The target was a FAS1 domain-containing protein from Ciona intestinalis.

Target sequence: MQRILDGDGDFTFFAPSNAAFERIPRHVRNRLFRKRQLLTRVIRFHLISGFSCSDKLQQRSYRHRTHLGGSVFTCPKKRGIFLGRKRKRLRAKVTESDIEASNGVIHAINNLLLPRKFKLLH

Starting antibody Fv, numbered sequentially along each chain: VH: QVQLQQSGPGLVKPSGTLSLTCAVSGASLSDNNNLSWVRQSPGRGLEWIGGIYFFDTPYYSPSLKSRVTMSVDQPKNQFSLHLTSVTAADTAVYYCARRRRRADYWGQGTLVTVSS VL: DIQLTQSPSSLSVSVGDRVTITCRASQAINDNLAWYQQKPGKAPKLLLYAADRLQSGVPSRFSGSGSGTDFTLTISSLQPEDFATYYCQHRGFESFFGGGTKVEIK

This is the structural model for those sequences.
């Protein structure tokens, strides 16, 4: 995680908090940390190329291509910037924005972003 | 001061392999780089060939993907471009580049001519 | 594949003029767009990244705007050293350049 943040390039990382990991079912969380390949894929789903600060994310909805492939959507609301698609259980909220890294920006989020196929591993 | 020094042959025969190396000085390559190759045909515009980003993962231009390979040699502090099955259309000035948030570093350029 | 269309392809202008160059993406690219200046025989020089952020050491007469598909580079008062070719670039995981805009002295 930190080695990605210390490297070269422009990126945005939506960093899940410890609370975000606690919100997933325990058996799924345990599998995620046991299988390094699965954890790496989930981390890549939180990485976006480009420098997306909160002032721009607050202006409108965006589709962001991820390092894993596929997309994550950001949607501004009165109460902040939200991520995910249609269902509330799969949405995440930015809880701390614009955390500066040497080659990008970090936004803390309160829920884990999961690619569609990850649910099939349940 | 960060410098990128290119090396490799300036003449390649048709159907052969174009091979270029970019040596980085004044900074160390890591496991997480932003490295790219760009070319420019004589009198024409810039064309992105490919880049290596997170986890040394290469991304290639769709038009060149079947013929291109890029790699990082971290111990030698170098990164390389290989383009196979070249034709006259591949004649261009080739640049290597290393991007950072606040700095963009470019090699000196290498004219590669594809001719018998 | 994302295509970037720059316009105009060339400009004939005088020192002191306000110059505007446009770049249009075939698909939305958010703010993932950079602008470069290139002089003959030289590698390109980064001017702006993330659509509107000025690279270190670049004069404030250069500015960028836009998001999504339509982007502009503006030179508020052209200087003699600004005669060059300008390129936009989409900086995604796969990357693409526009066709360039040559800015020439009138």
């Amino acid at each position: 995680m930190q080695r990605i943040l210390d490297g070269d390039g422009d990126f945005t990382f939506f960093a899940p908090s410890n609370a975000a990991f606690e919100r997933i079912p325990r058996h799924v969380r345990n599998r995620l940390f046991r299988k390094r390949q699965l954890l790496t894929r989930v981390i890549r789903f939180h990485l976006i190329s480009g420098f997306s600060c909160s002032d721009k994310l607050q202006q409108r909805s965006y589709r962001h291509r991820t390092h894993l492939g596929g997309s994550v959507f950001t949607c501004p609301k009165k109460r902040g910037i939200f991520l995910g698609r249609k269902r509330k259980r799969l949405r995440a909220k930015v809880t701390e924005s614009d955390i500066e890294a040497s080659n990008g920006v970090i936004h803390a989020i309160n829920n884990l972003l999961l690619p569609r196929k990850f649910k099939l591993l349940h | 001061q960060v410098q990128l020094q290119q090396s490799g042959p300036g003449l390649v025969k048709p159907s052969g392999t174009l091979s270029l190396t970019c040596a980085v000085s004044g900074a160390s390559l890591s496991d997480n780089n932003n490295l790219s190759w760009v070319r420019q045909s004589p009198g024409r515009g810039l064309e992105w060939i490919g880049g290596i980003y997170f986890f040394d993962t290469p991304y290639y231009s769709p038009s060149l993907k079947s013929r291109v390979t890029m790699s990082v040699d971290q111990p030698k502090n170098q990164f390389s471009l290989h383009l196979t099955s070249v034709t006259a259309a591949d004649t261009a000035v080739y640049y290597c580049a290393r991007r950072r948030r606040r700095a963009d570093y470019w090699g000196q350029g290498t004219l590669v001519t594809v001719s018998s | 594949d994302i295509q970037l269309t720059q316009s105009p392809s060339s400009l004939s202008v005088s020192v002191g003029d306000r110059v505007t160059i446009t770049c249009r993406a075939s698909q939305a690219i958010n703010d993932n767009l950079a602008w470069y200046q290139q002089k003959p025989g030289k590698a390109p020089k980064l001017l702006l990244y993330a659509a509107d952020r000025l690279q270190s050491g670049v004069p404030s007469r250069f500015s960028g705007s836009g998001s999504g598909t339509d982007f502009t580079l503006t030179i508020s008062s052209l200087q003699p050293e600004d005669f060059a070719t300008y390129y936009c670039q989409h900086r995604g995981f796969e990357s693409f350049f526009g066709g360039g805009t040559k800015v020439e002295i009138k």

All structures and binding effects here were computed from a model of the interface, and none was measured.

The first candidate combined heavy Y59M with light D52N and F93I, and predicted affinity fell sharply. Light F93 had rested against target I48, S49, T66 and H67, light D52 had formed a salt bridge with K56, and heavy Y59 had grazed H67. The swaps removed two aromatic rings and a charge. No reliable pose emerged, so the damage could not be traced to one swap.

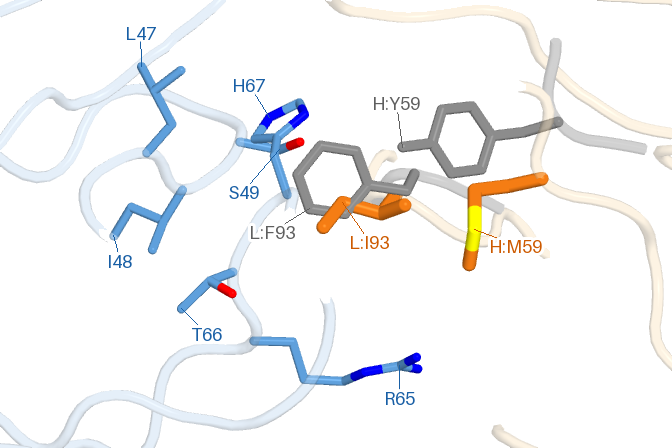
Light F93I and heavy Y59M near target I48, S49, T66 and H67, with old side chains gray, new ones orange and target residues blue. Only one of the repeated predictions is pictured each time, with dashes for its possible hydrogen bonds; some don't hold up in repeat predictions, and the text doesn't count them.

With heavy D31K and D104E plus light N30D, binding was predicted to be much poorer, and the model could not settle on a pose. Heavy D31 had paired with target R3, which a lysine would tend to repel. Light N30 had touched Y62 and hydrogen bonded to H64 and the R63 backbone, and aspartate lacks its donor group. Heavy D104 had no steady contact.

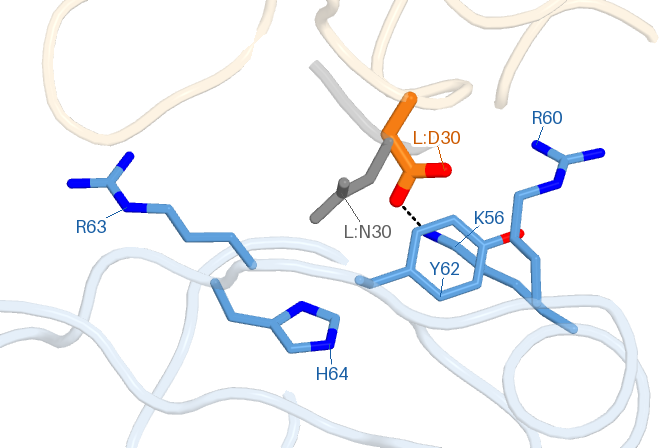
Light N30D near target Y62, R63 and H64.

With heavy D31S, F54P and D56N introduced, predicted affinity rose. Heavy F54 had lain against target I4, F11 and H67. Proline kept F11, reached L47 and made a backbone hydrogen bond to H67, while heavy N34 and Y53 also met F11 and heavy T57 met H67. The compact ring may have let CDR-H2 sit closer, though no swap was tested alone. Heavy position 56 made no steady contact either way, and the gain came despite losing the heavy D31 salt bridge to R3. This became the parent sequence.

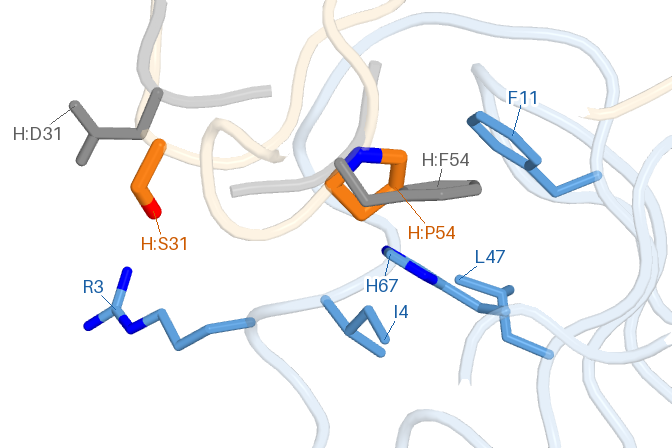
Heavy F54P and D31S with target R3, I4, F11, L47 and H67.

Heavy L35W left expected affinity about where it was. Leucine had no steady target contact, and tryptophan only brushed D8. Light F93 and E94 picked up target R65, while heavy N34 lost F11 and heavy R101 lost its backbone bond to G9. These changes may have cancelled out, and the swap was not kept.

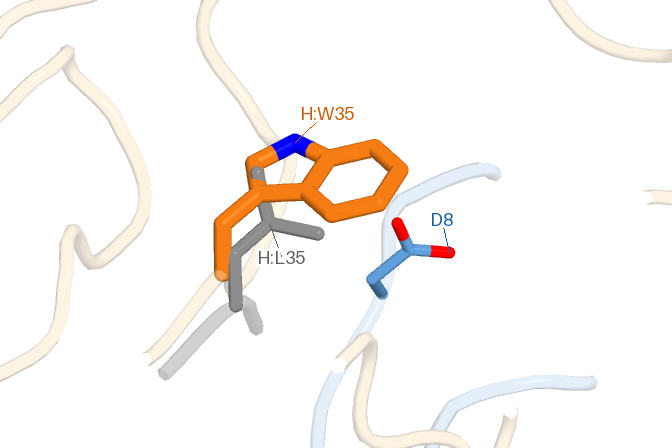
Heavy L35W beside target D8.

Heavy S31R and P54F with light N32Y gave far weaker predicted binding, with no dependable pose. The candidate gave up the proline that sat against target F11 and L47 and put a bulky ring where light N32 had bonded to the S49 backbone. Heavy S31 had made no steady contact. The starting design had accommodated phenylalanine at heavy 54, so that reversal alone was an incomplete explanation.

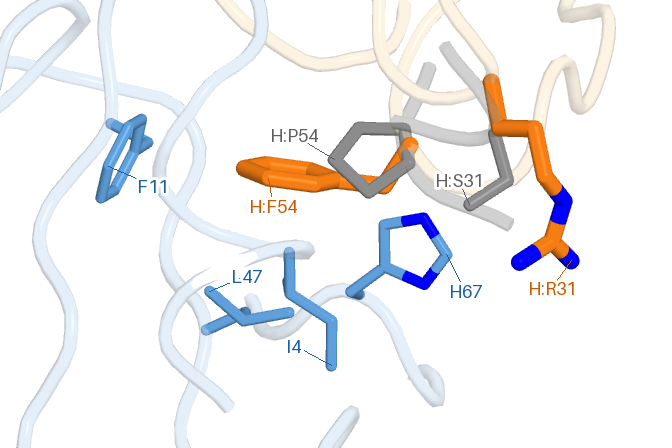
Heavy P54F and S31R near target I4, F11, L47 and H67.

With heavy R100Y and R101L and light F93S introduced, computed affinity dropped steeply and the pose became uncertain. Heavy R100 and R101 had formed salt bridges with target D8 and E100 respectively, which neutral side chains cannot do. Serine also offered little to replace the light F93 ring against I48, S49, T66 and H67.

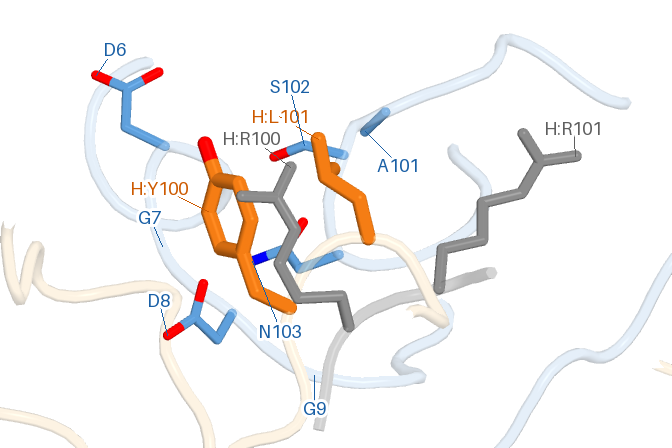
Heavy R101L and R100Y, laid onto the parent's pose, near target D8, G9, S102 and N103.

For heavy P54T and F55N plus light F93R, the prediction was a large decrease in affinity. All three swaps put polar groups where rings had packed: heavy P54 against target F11 and L47, heavy F55 against I4, T40, I43, R44 and H67, and light F93 around I48 and T66. Lost nonpolar contact was a plausible cause, but there was no trustworthy pose to confirm it.

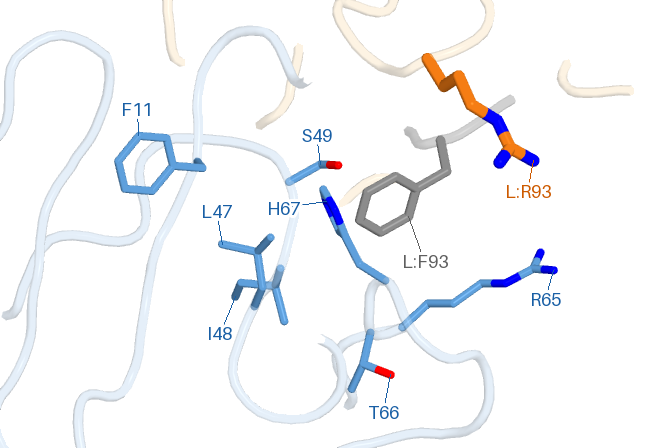
Light F93R near target I48, S49, T66 and H67.

Light R53K, made alone, was predicted to improve binding. The arginine had touched target C53 and formed a salt bridge with D55, whereas lysine had no steady contact. The pose shifted: heavy R100 gained a hydrogen bond to the S102 backbone, heavy R101 gained bonds to the G7 and D8 backbone, and heavy N32 let go of R3, I4 and D8. Releasing the light-chain contact may have let CDR-H3 seat better. This candidate became the parent sequence.

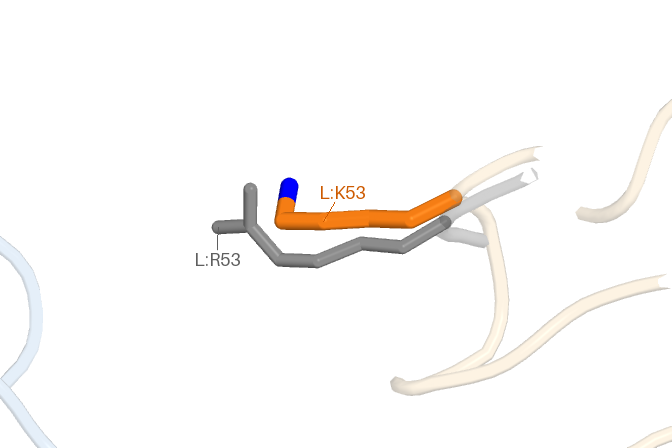
Light R53K, with the old binder laid onto the new pose and no target residue close enough to draw.

With heavy Y59L and R100L and light F93L introduced, modelled affinity fell a long way, and no convincing pose remained. Heavy Y59 had packed against target H67 and bonded to its backbone. Heavy R100 had engaged D8, S102 and N103, and light F93 had reached F11 as well in this parent. Leucine supplied bulk but no charge, side-chain hydrogen bond or flat face, any of which might have mattered.

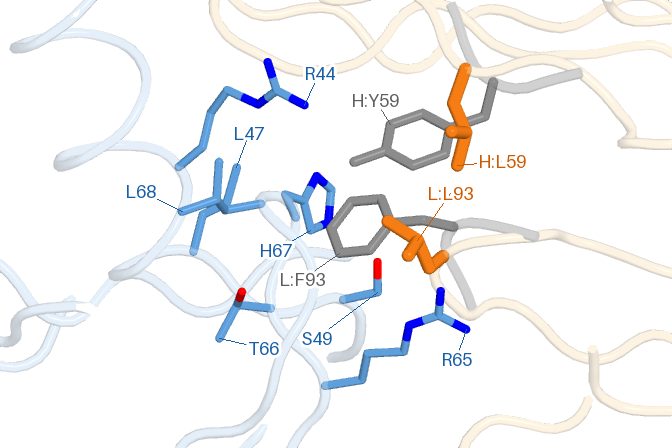
Light F93L and heavy Y59L near target S49, T66 and H67.

Heavy N32Q, T57G and R100Y together pointed to a large drop in predicted affinity. Heavy N32 had bonded to target N103 through its backbone, and heavy T57 had touched H67 with a side chain that glycine lacks. Heavy R100 again lost the charge that paired with D8, a possible common cause, although the model could not place this binder reliably.

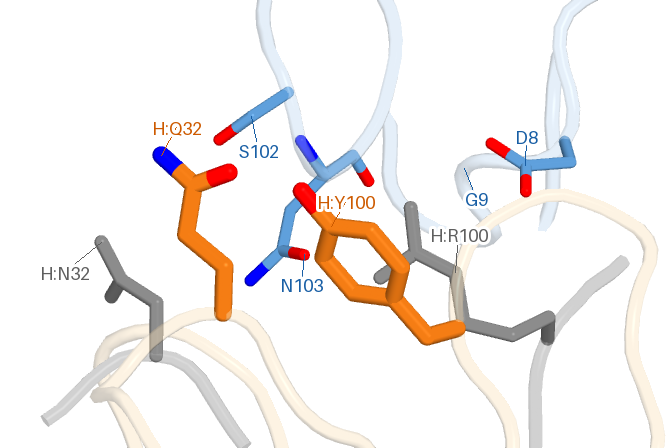
Heavy R100Y and N32Q, laid onto the parent's pose, near target D8, G9, S102 and N103.

If heavy R99V and R101I and light G92I were made, binding was expected to be much poorer. Heavy R99 had formed a salt bridge with target D10, and heavy R101 had lain against D8, D10 and F51. Branched hydrocarbons are a poor match for that acidic loop, and isoleucine may have crowded the spot where light G92 skimmed S49. No clear pose was available to tell which mattered.

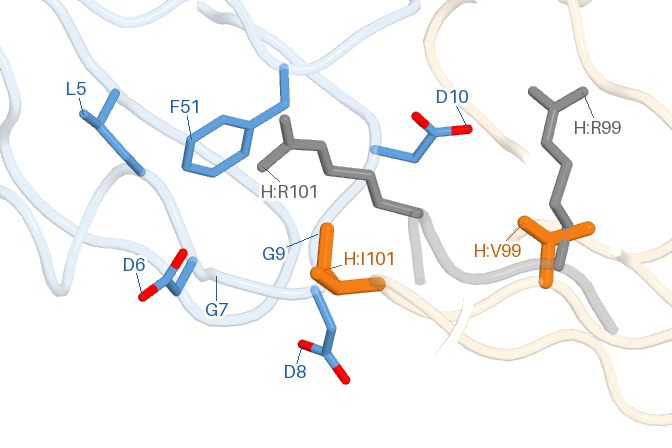
Heavy R101I and R99V, laid onto the parent's pose, near target D8, D10 and F51.

With light N32H, R91S and F93Y introduced, predicted affinity plunged and the binder had no settled placement. Light N32 had lightly touched target S49, G50 and K56, and light R91 had made a backbone bond to S49. Tyrosine kept the light F93 ring but added a hydroxyl. Perhaps that did not fit, though the accompanying swaps could equally have been responsible.

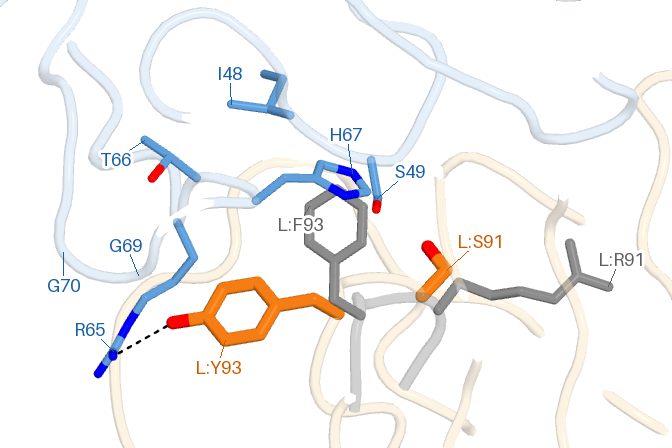
Light F93Y and R91S near target I48, S49, T66 and H67.

Heavy F55G on its own lowered expected affinity. Phenylalanine had packed against target I43 and R44, while glycine only brushed R3 in a different pose. The ring probably helped hold CDR-H2 against that helix, and glycine left nothing to pack there.

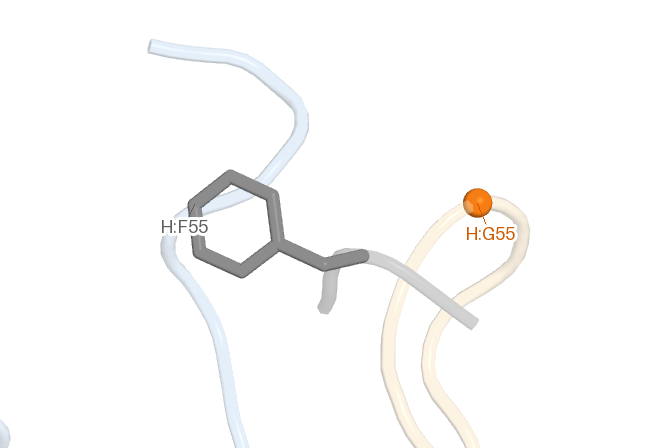
Heavy F55G, with the old binder laid onto the new pose and no target residue close enough to draw.

With only light F93M, binding was predicted to be poorer. Phenylalanine had spanned target F11, I48, S49, T66 and H67, but methionine retained just H67. Heavy P54 also lost its bond to H67, and heavy F55 lost R44, despite new contacts from heavy Y53 and T57. A flexible side chain apparently could not cover this patch like a broad, rigid ring.

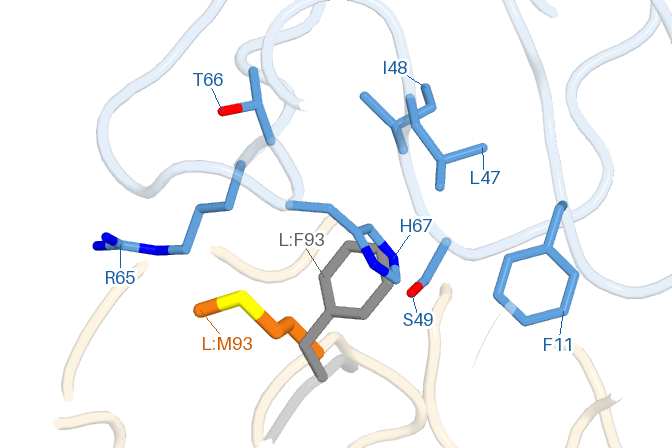
Light F93M with target F11, I48, S49, T66 and H67.

With heavy N34H and light G92I and F93I introduced, computed affinity fell heavily, leaving no credible pose. Heavy N34 had touched target F11, and light G92 had sat just beside S49. Adjacent isoleucines may have distorted CDR-L3 while removing the ring that covered I48 and T66.

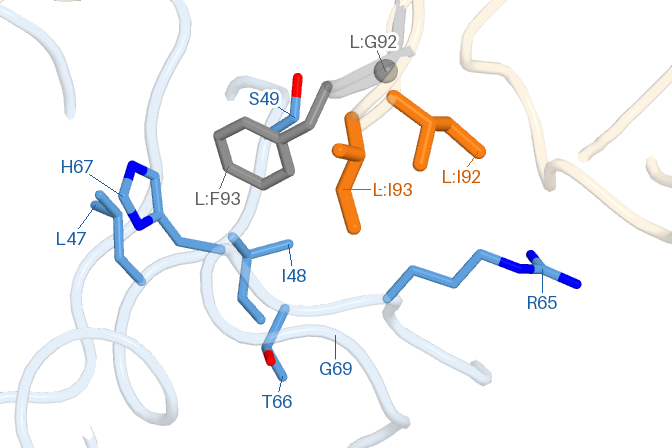
Light F93I and G92I, laid onto the parent's pose, near target I48, S49, T66 and H67.

For heavy T57V and Y59I plus light F93N, affinity was predicted to decrease greatly. Light N93 kept only target H67, as methionine had. Heavy V57 moved from H67 to R44, and heavy I59 merely grazed both, losing tyrosine's bond to the H67 backbone. Heavy P54 lost its H67 bond too, and light N30 left Y62. The cluster around H67 seemed to have loosened.

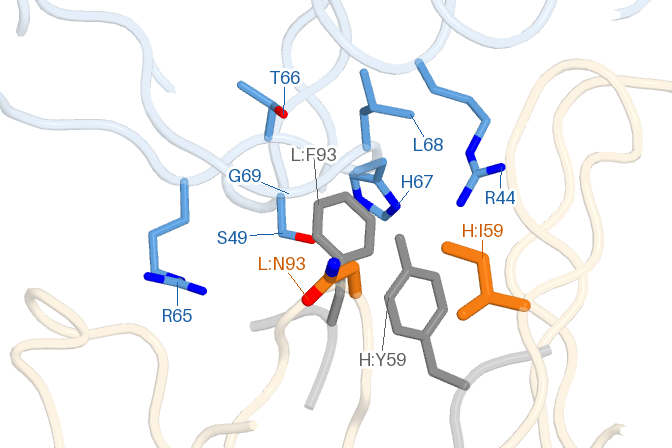
Light F93N and heavy Y59I with target R44, S49, T66 and H67.

Heavy S30T, L35W and D104A gave better predicted binding, and the candidate became the parent sequence. None of these positions contacted the target steadily before or after. Elsewhere, heavy R99 gained a hydrogen bond to target S49, heavy R100 traded its bond to the S102 backbone for one to D8, and light D31 packed against K56. The effect was presumably indirect, perhaps through loop shape. L35W alone had been neutral in an earlier parent, and no single swap could be credited.

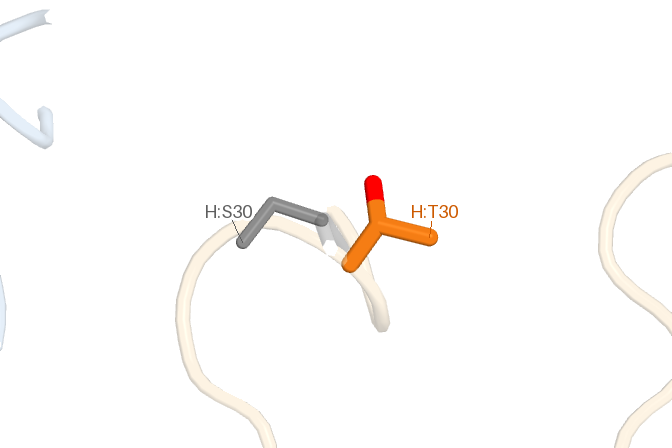
Heavy S30T, with no target residue close enough to draw.

That candidate was the best overall, with a confidently modelled interface and far better predicted binding than the start. It carried heavy S30T, D31S, L35W, F54P, D56N and D104A, plus light R53K.

Final sequence: VH: QVQLQQSGPGLVKPSGTLSLTCAVSGASLTSNNNWSWVRQSPGRGLEWIGGIYPFNTPYYSPSLKSRVTMSVDQPKNQFSLHLTSVTAADTAVYYCARRRRRAAYWGQGTLVTVSS VL: DIQLTQSPSSLSVSVGDRVTITCRASQAINDNLAWYQQKPGKAPKLLLYAADKLQSGVPSRFSGSGSGTDFTLTISSLQPEDFATYYCQHRGFESFFGGGTKVEIK

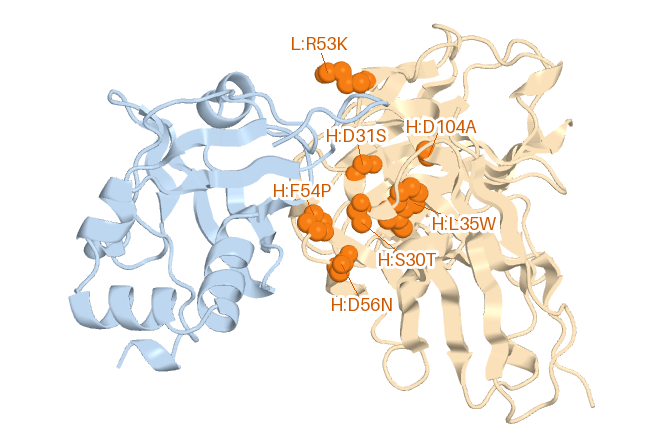
The whole final complex, with the target pale blue, the binder pale orange and side chains that differ from the start as orange spheres.

The predictions favored ring-shaped side chains over the target surface around F11 and H67. Single swaps supported phenylalanine at light 93, covering F11, I48, S49, T66 and H67, and at heavy 55, against I43 and R44. The best design also placed compact heavy P54 against F11 and L47, heavy Y53 against F11, and heavy T57 and Y59 against H67.

At the acidic target D8 and D10 loop, the predictions favored positive charge from heavy R99 through R102 and light R91, although none of these was ever swapped on its own. Light N30 and N32 supplied amides for the target R63 and S49 backbone, and light D31 matched K56. At light 53, lysine was preferred even though it gave up a salt bridge.

The changes to avoid, on these predictions, were replacing light F93, stripping the ring from heavy F55, and neutralizing the arginines facing the acidic loop.